Student: How does a binder grip an exposed strand edge, where backbone groups need hydrogen bonds and the neighbouring side chains are largely greasy? That is the problem on this PqqD family protein from Mesorhizobium.

Target: MVEIASEMVLRLADDASVQHVGDGAVVLLARSGQLYTCNGTTEAFLDKVDGARSLDQIVDLLSDEFEVDKHMLDQDMAALAAELVTEGILADPGA

Starting minibinder: PSYEAKLKFLERLIASYEIMREARKSGNPIAMLIKLGPFPGDQKLVFKFLSKLDAYYKDPGSKKAKKEADDARAELEEGMKRQ

Backbone model:
Amino acid sequence: MVEIASEMVLRLADDASVQHVGDGAVVLLARSGQLYTCNGTTEAFLDKVDGARSLDQIVDLLSDEFEVDKHMLDQDMAALAAELVTEGILADPGA
Amino acid sequence: PSYEAKLKFLERLIASYEIMREARKSGNPIAMLIKLGPFPGDQKLVFKFLSKLDAYYKDPGSKKAKKEADDARAELEEGMKRQ
Repeated sequence: MVEIASEMVLRLADDASVQHVGDGAVVLLARSGQLYTCNGTTEAFLDKVDGARSLDQIVDLLSDEFEVDKHMLDQDMAALAAELVTEGILADPGA
Repeated sequence: PSYEAKLKFLERLIASYEIMREARKSGNPIAMLIKLGPFPGDQKLVFKFLSKLDAYYKDPGSKKAKKEADDARAELEEGMKRQ
């Protein structure tokens, strides 16, 4: 199981692209051709990923945007980040 | 991949979009990521189709929005035959 530390800085993989569609997005990994659909929450997370922000910085920005329980958001975003790294959509530039 | 496998991929694509749209109605902020696998067709046409489909779902009384979604789907399906 991949665990993402709250201070870990995240970046999009070089071949990952995110295309806004409706209230969500489509993610493409260009080398494999893998397609994913994602909802607005996942898109908002990906929009905050810039190779400089850590997971907890991204969560702080999202908590302002969604006005939800921070603890619940931390858990959801940690699980999401782990999944995105496992799929190769995100990379850890410090690793 | 066969034309039938490509059509089943398209059905999964549409179903995944509808699943996410229904979750949005509940107001639940849970992040969702649905893996569809590699799509052998024209990915630009996929993005176009989903954009038109979203517009139709936001205005289901619009005959223009419905026609544009139908046309984009037909264009995508035609491109899949040429692969």

Tutor: The starting design pairs its own strand with target L35 and T37, lays two helices alongside, and reaches target N39 and T41 with a loop. All structures and binding outcomes here come from a prediction model, not from measurement.

Student: What do the binder edits R24K and P29K do?

Tutor: They give a better predicted binder, which becomes the current lead. K24 adds a salt bridge to target D23, which arginine only rested against. K29 keeps the backbone hydrogen bond to target T41 and touches target F66 instead of V68. Either edit could be responsible.

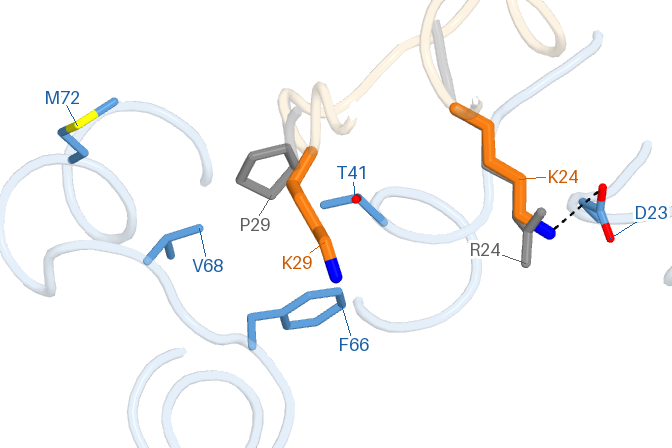
P29K and R24K near target D23, T41, F66 and V68, with old side chains gray, new ones orange and target residues blue. Throughout, dashed lines are the polar contacts of just the one model drawn; only those that persist from model to model count as bonds in the text.

Student: What about K24N?

Tutor: It is predicted to be tolerated, and the lead keeps K24. Asparagine trades the salt bridge for a hydrogen bond to the backbone of target G40, so a charge here seems dispensable.

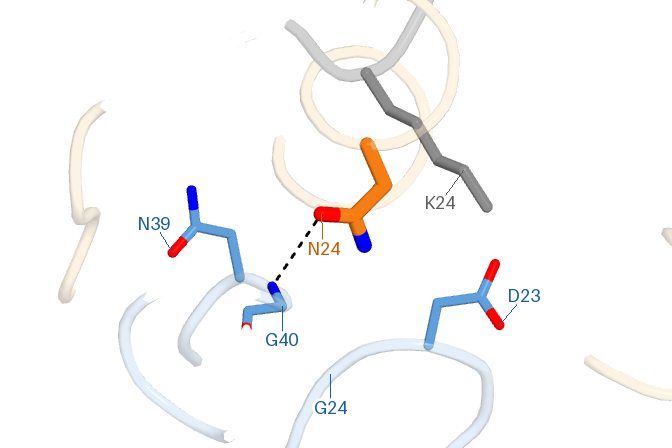
K24N beside target D23 and G40.

Student: And M32Q with Q43F?

Tutor: Predicted binding is about the same, so neither is kept. Q32 retains the backbone bonds to target N39 and T42 and adds a side-chain bond to N39. F43 reaches target Q19, V26, L28 and L35, but binder F47 loses target V26, perhaps offsetting the gain.

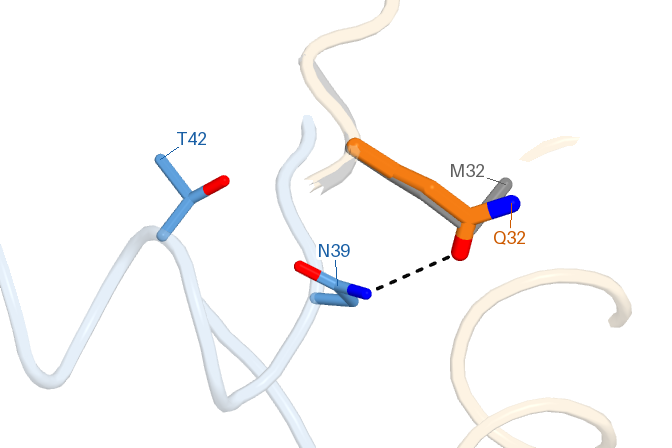
M32Q beside target N39 and T42.

Student: How does L13Y fare?

Tutor: It is predicted to be severely damaging and is dropped. Leucine, in the first helix, only grazes target T37, whereas tyrosine presses against target V26 and T37. The contacts alone don't explain the loss, though the ring may be too bulky here.

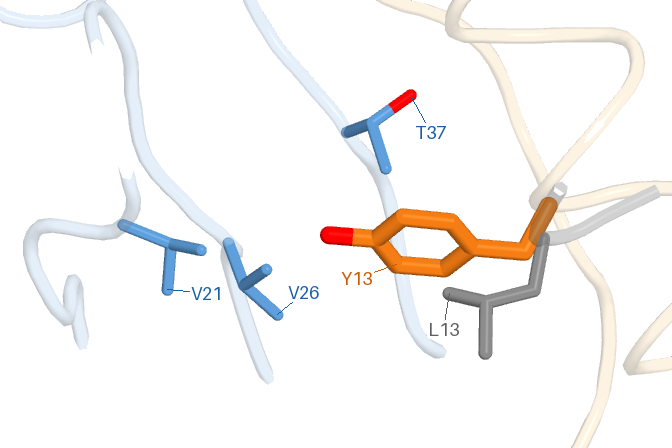
L13Y near target V21, V26 and T37.

Student: What happens with L50R?

Tutor: It makes a poorer predicted binder, so L50 stays in the second helix. Arginine still touches target V21 and hydrogen-bonds to target T37 and the backbone of V21 and C38, while binder S16 loses its bond to target T37. Burying a charge probably costs more than the new bonds repay.

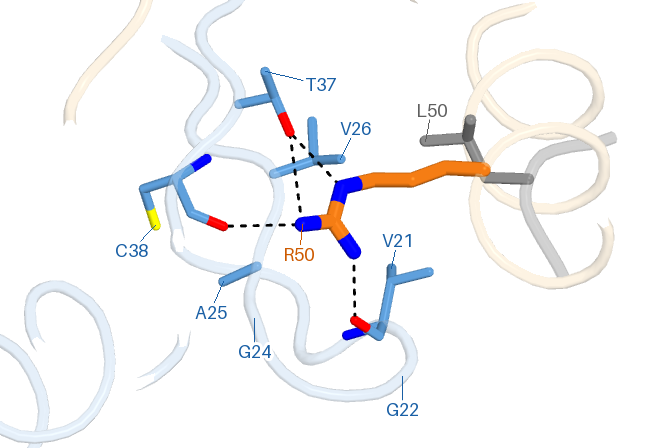
L50R among target V21, T37 and C38.

Student: And L33I together with F47M?

Tutor: The pair is predicted to be neutral and is not carried forward. On the strand, I33 keeps target Y36 and gains C38, but gives up target E83, L84 and I89. M47 holds the ring's contacts and adds target V21.

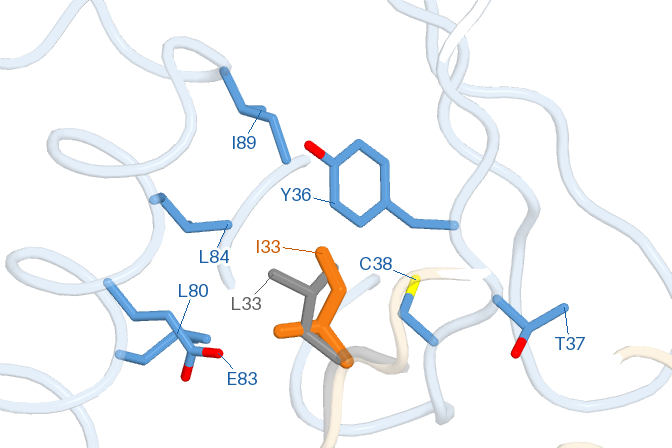
L33I near target Y36, C38, E83, L84 and I89.

Student: What does the round with I34L and V46L show?

Tutor: These edits are predicted to improve binding, and both enter the current lead. L34 makes the same backbone pairing with target T37. L46 reaches target L35, where valine had no steady contact, and binder Y17 gains a bond to the backbone of target V21. The longer side chain at 46 plausibly extends the hydrophobic cover, but neither edit is tested alone.

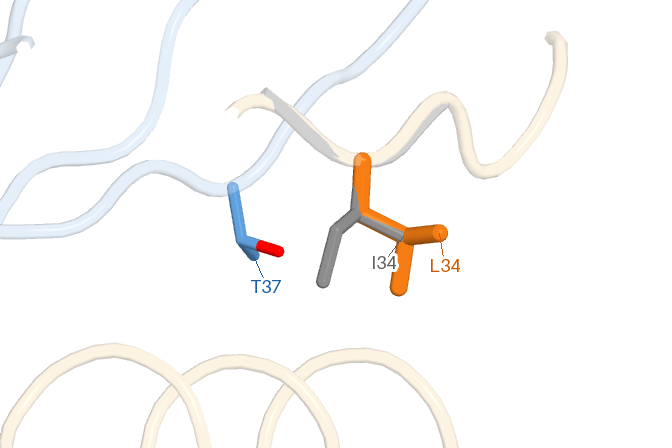
I34L beside target T37.

Student: How about R21Y and L36G?

Tutor: That design is a far poorer predicted binder, and the lead stands. Position 21 only brushes target D23 either way. G36 keeps its backbone bond to target L35 but loses the side-chain packing. Flexible glycine may also loosen the strand, although the two edits can't be separated.

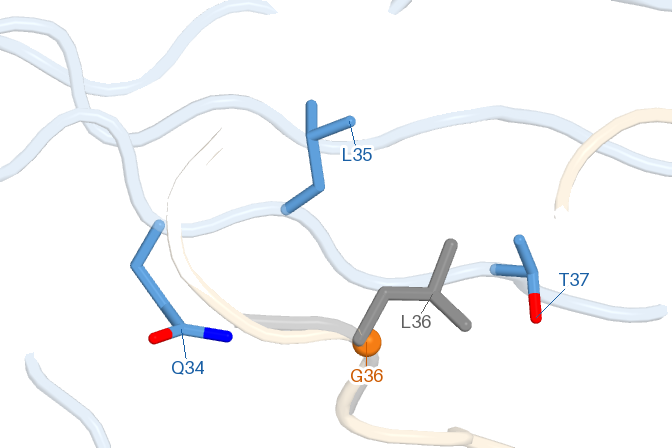
L36G near target Q34, L35 and T37.

Student: What does Y17I do?

Tutor: It is predicted to be advantageous and joins the current lead. Tyrosine hydrogen-bonds to the backbone of target V21 and G22, whereas isoleucine simply nestles against target V21 and V26. A compact hydrophobic group apparently suits these valines more than a large ring with a polar tip.

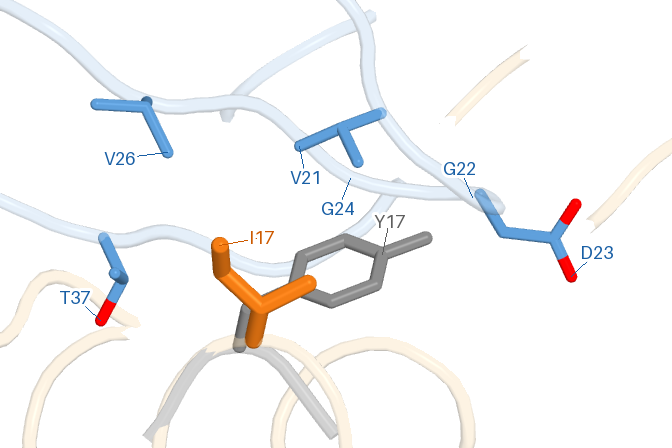
Y17I near target V21, G22 and V26.

Student: And I30G with L33M?

Tutor: Predicted binding hardly moves, and neither is adopted. G30 keeps its backbone bond to target N39 but loses target T41, V68 and D76. M33 preserves all of leucine's contacts and adds target C38. Either the loop contacts matter little or methionine compensates.

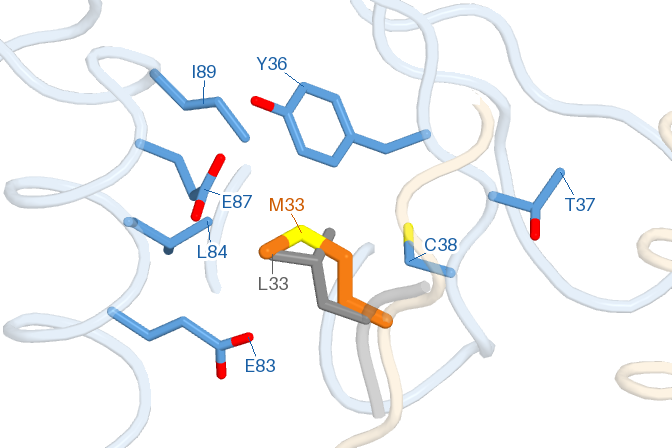
L33M among target Y36, C38, E83, L84 and I89.

Student: What comes of A23H and A31N?

Tutor: They are predicted to be tolerated, leaving the lead unchanged. Position 23 has little contact before or after. N31 hydrogen-bonds to target T41, replacing alanine's packing against target T41 and L80 and its backbone bond to target D76, possibly an even trade.

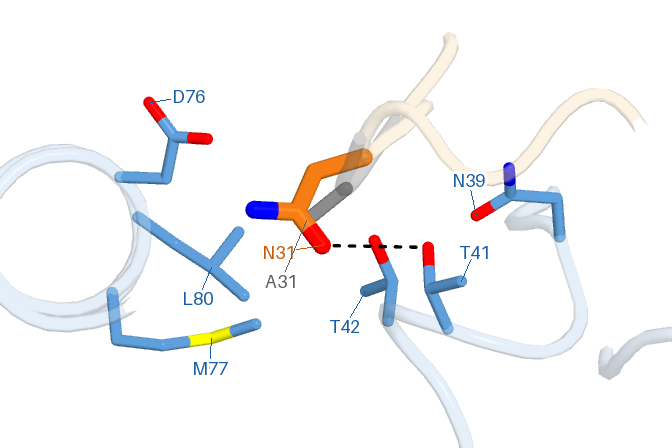
A31N near target T41, D76 and L80.

Student: And I17Y with A31M?

Tutor: Together they are predicted to impair binding, so both are discarded. M31 reaches further among the target's helices, adding F45, L73 and M77, while Y17 loses target V26. Undoing the favorable isoleucine may explain the drop, so methionine's own effect remains unknown.

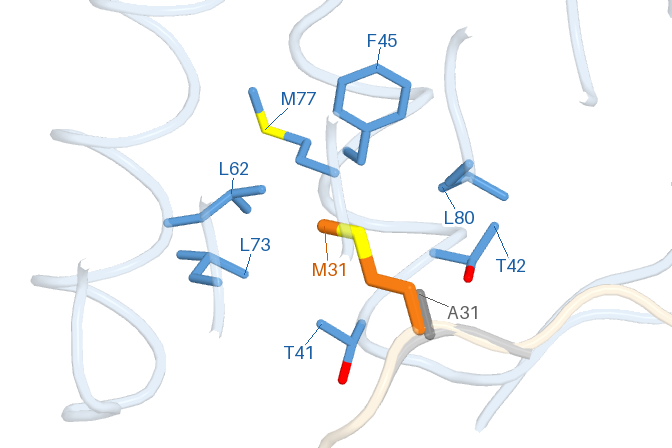
A31M among target T41, F45, L73, M77 and L80.

Student: How do K35Y and F47M compare with the current lead?

Tutor: They give a comparable predicted binder and are not kept. Y35 loses lysine's salt bridge to target E87, but hydrogen-bonds to target Q34 and stays against Y36. M47 keeps target Q19 and L28 while losing S17.

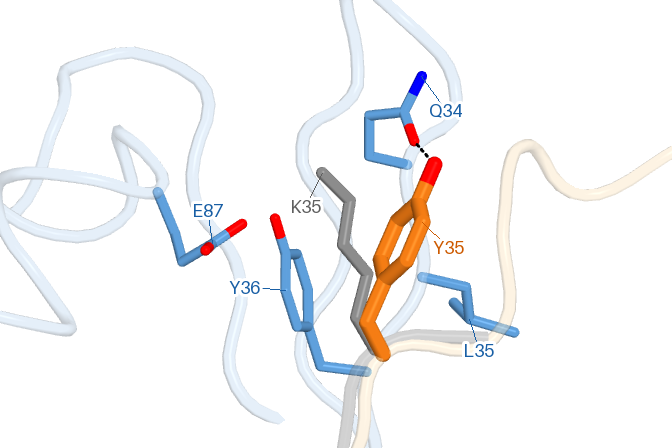
K35Y beside target Q34, Y36 and E87.

Student: What about K35N with Y57F?

Tutor: These are predicted to be neutral too, so the lead holds. N35 also swaps the salt bridge for a bond to target Q34, suggesting that the bridge is replaceable. F57 covers target V21 and G22 as tyrosine does, so the hydroxyl seems unnecessary.

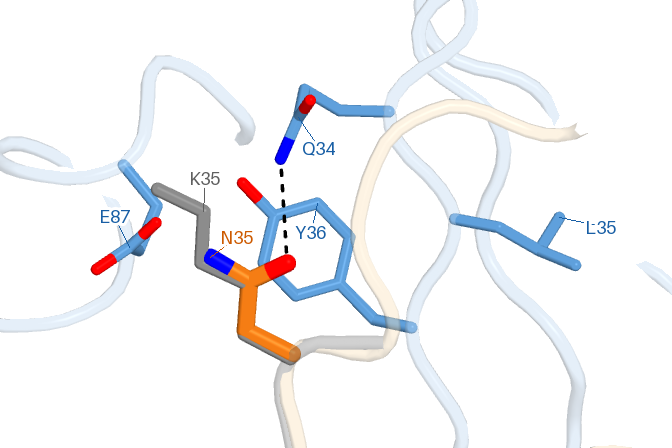
K35N beside target Q34, Y36 and E87.

Student: And F9M with P38S?

Tutor: The pair is predicted to be tolerated, without displacing the lead. M9 lies against target L35 as phenylalanine does. S38 gains a hydrogen bond to the backbone of target S32, which proline only skims, with no evident net benefit.

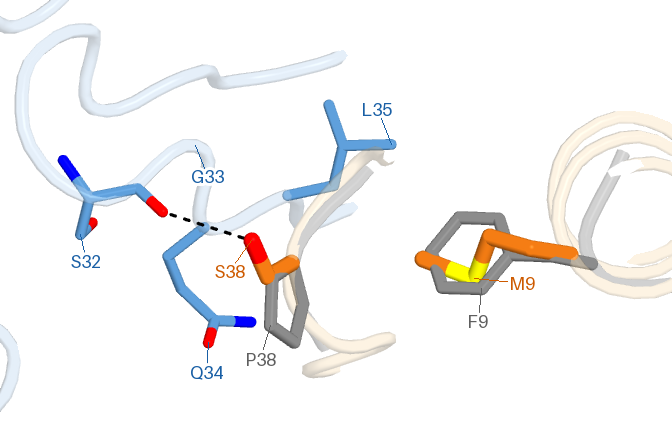
P38S and F9M near target S32 and L35.

Student: What happens with L13W and G37W?

Tutor: They are predicted to impair binding greatly, and neither is kept. W13 spreads from target L35 onto V26 and T37, while W37 loses glycine's backbone pairing with target L35. Disrupted pairing and crowding at 13 are both plausible causes, the latter echoing L13Y.

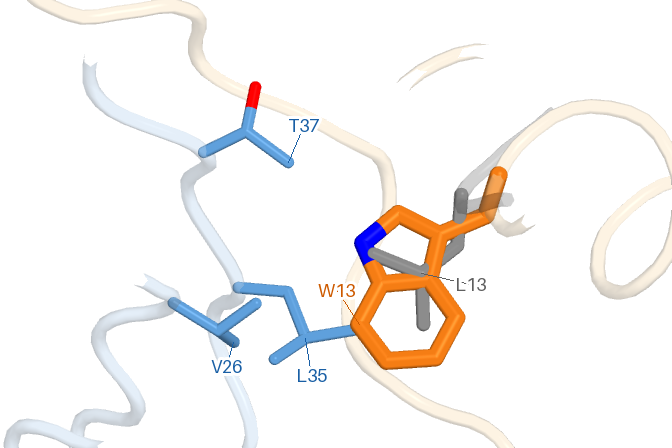
L13W near target V26, L35 and T37.

Student: Which design ranks best overall?

Tutor: The one carrying Y17I, R24K, P29K, I34L and V46L. It is a far better predicted binder than the start, with a confidently modelled interface.

Its sequence: PSYEAKLKFLERLIASIEIMREAKKSGNKIAMLLKLGPFPGDQKLLFKFLSKLDAYYKDPGSKKAKKEADDARAELEEGMKRQ

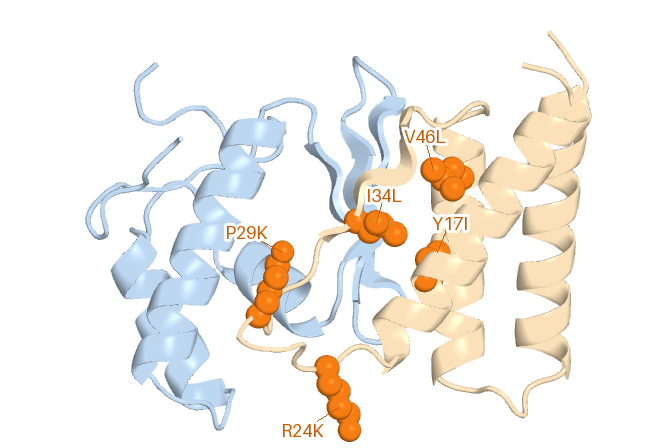
The final complex, with the target pale blue, the binder pale orange and side chains that differ from the start as orange spheres.

Student: So what does this target want from a binder?

Tutor: The predictions favor backbone pairing flanked by fitted hydrophobic side chains. Binder positions 32, 34, 36, 37 and 39 bond to the backbone of target N39, T37, L35 and G33. Around them, binder L13, I17, L46 and L50 cover target V21, V26 and L35, with the clearest single gain coming from isoleucine at 17. Leucines at 34 and 46 are favored as a pair, as are lysines at 24 and 29, though the salt bridges at 24 and 35 look replaceable by hydrogen bonds.

They disfavor large aromatics at 13, tyrosine at 17 and arginine at 50. Paired edits also cast suspicion on glycine at 36 and tryptophan at 37. Extra contacts alone promise little, and the best modelled design keeps its strand paired and meets the greasy patch with medium-sized aliphatic groups.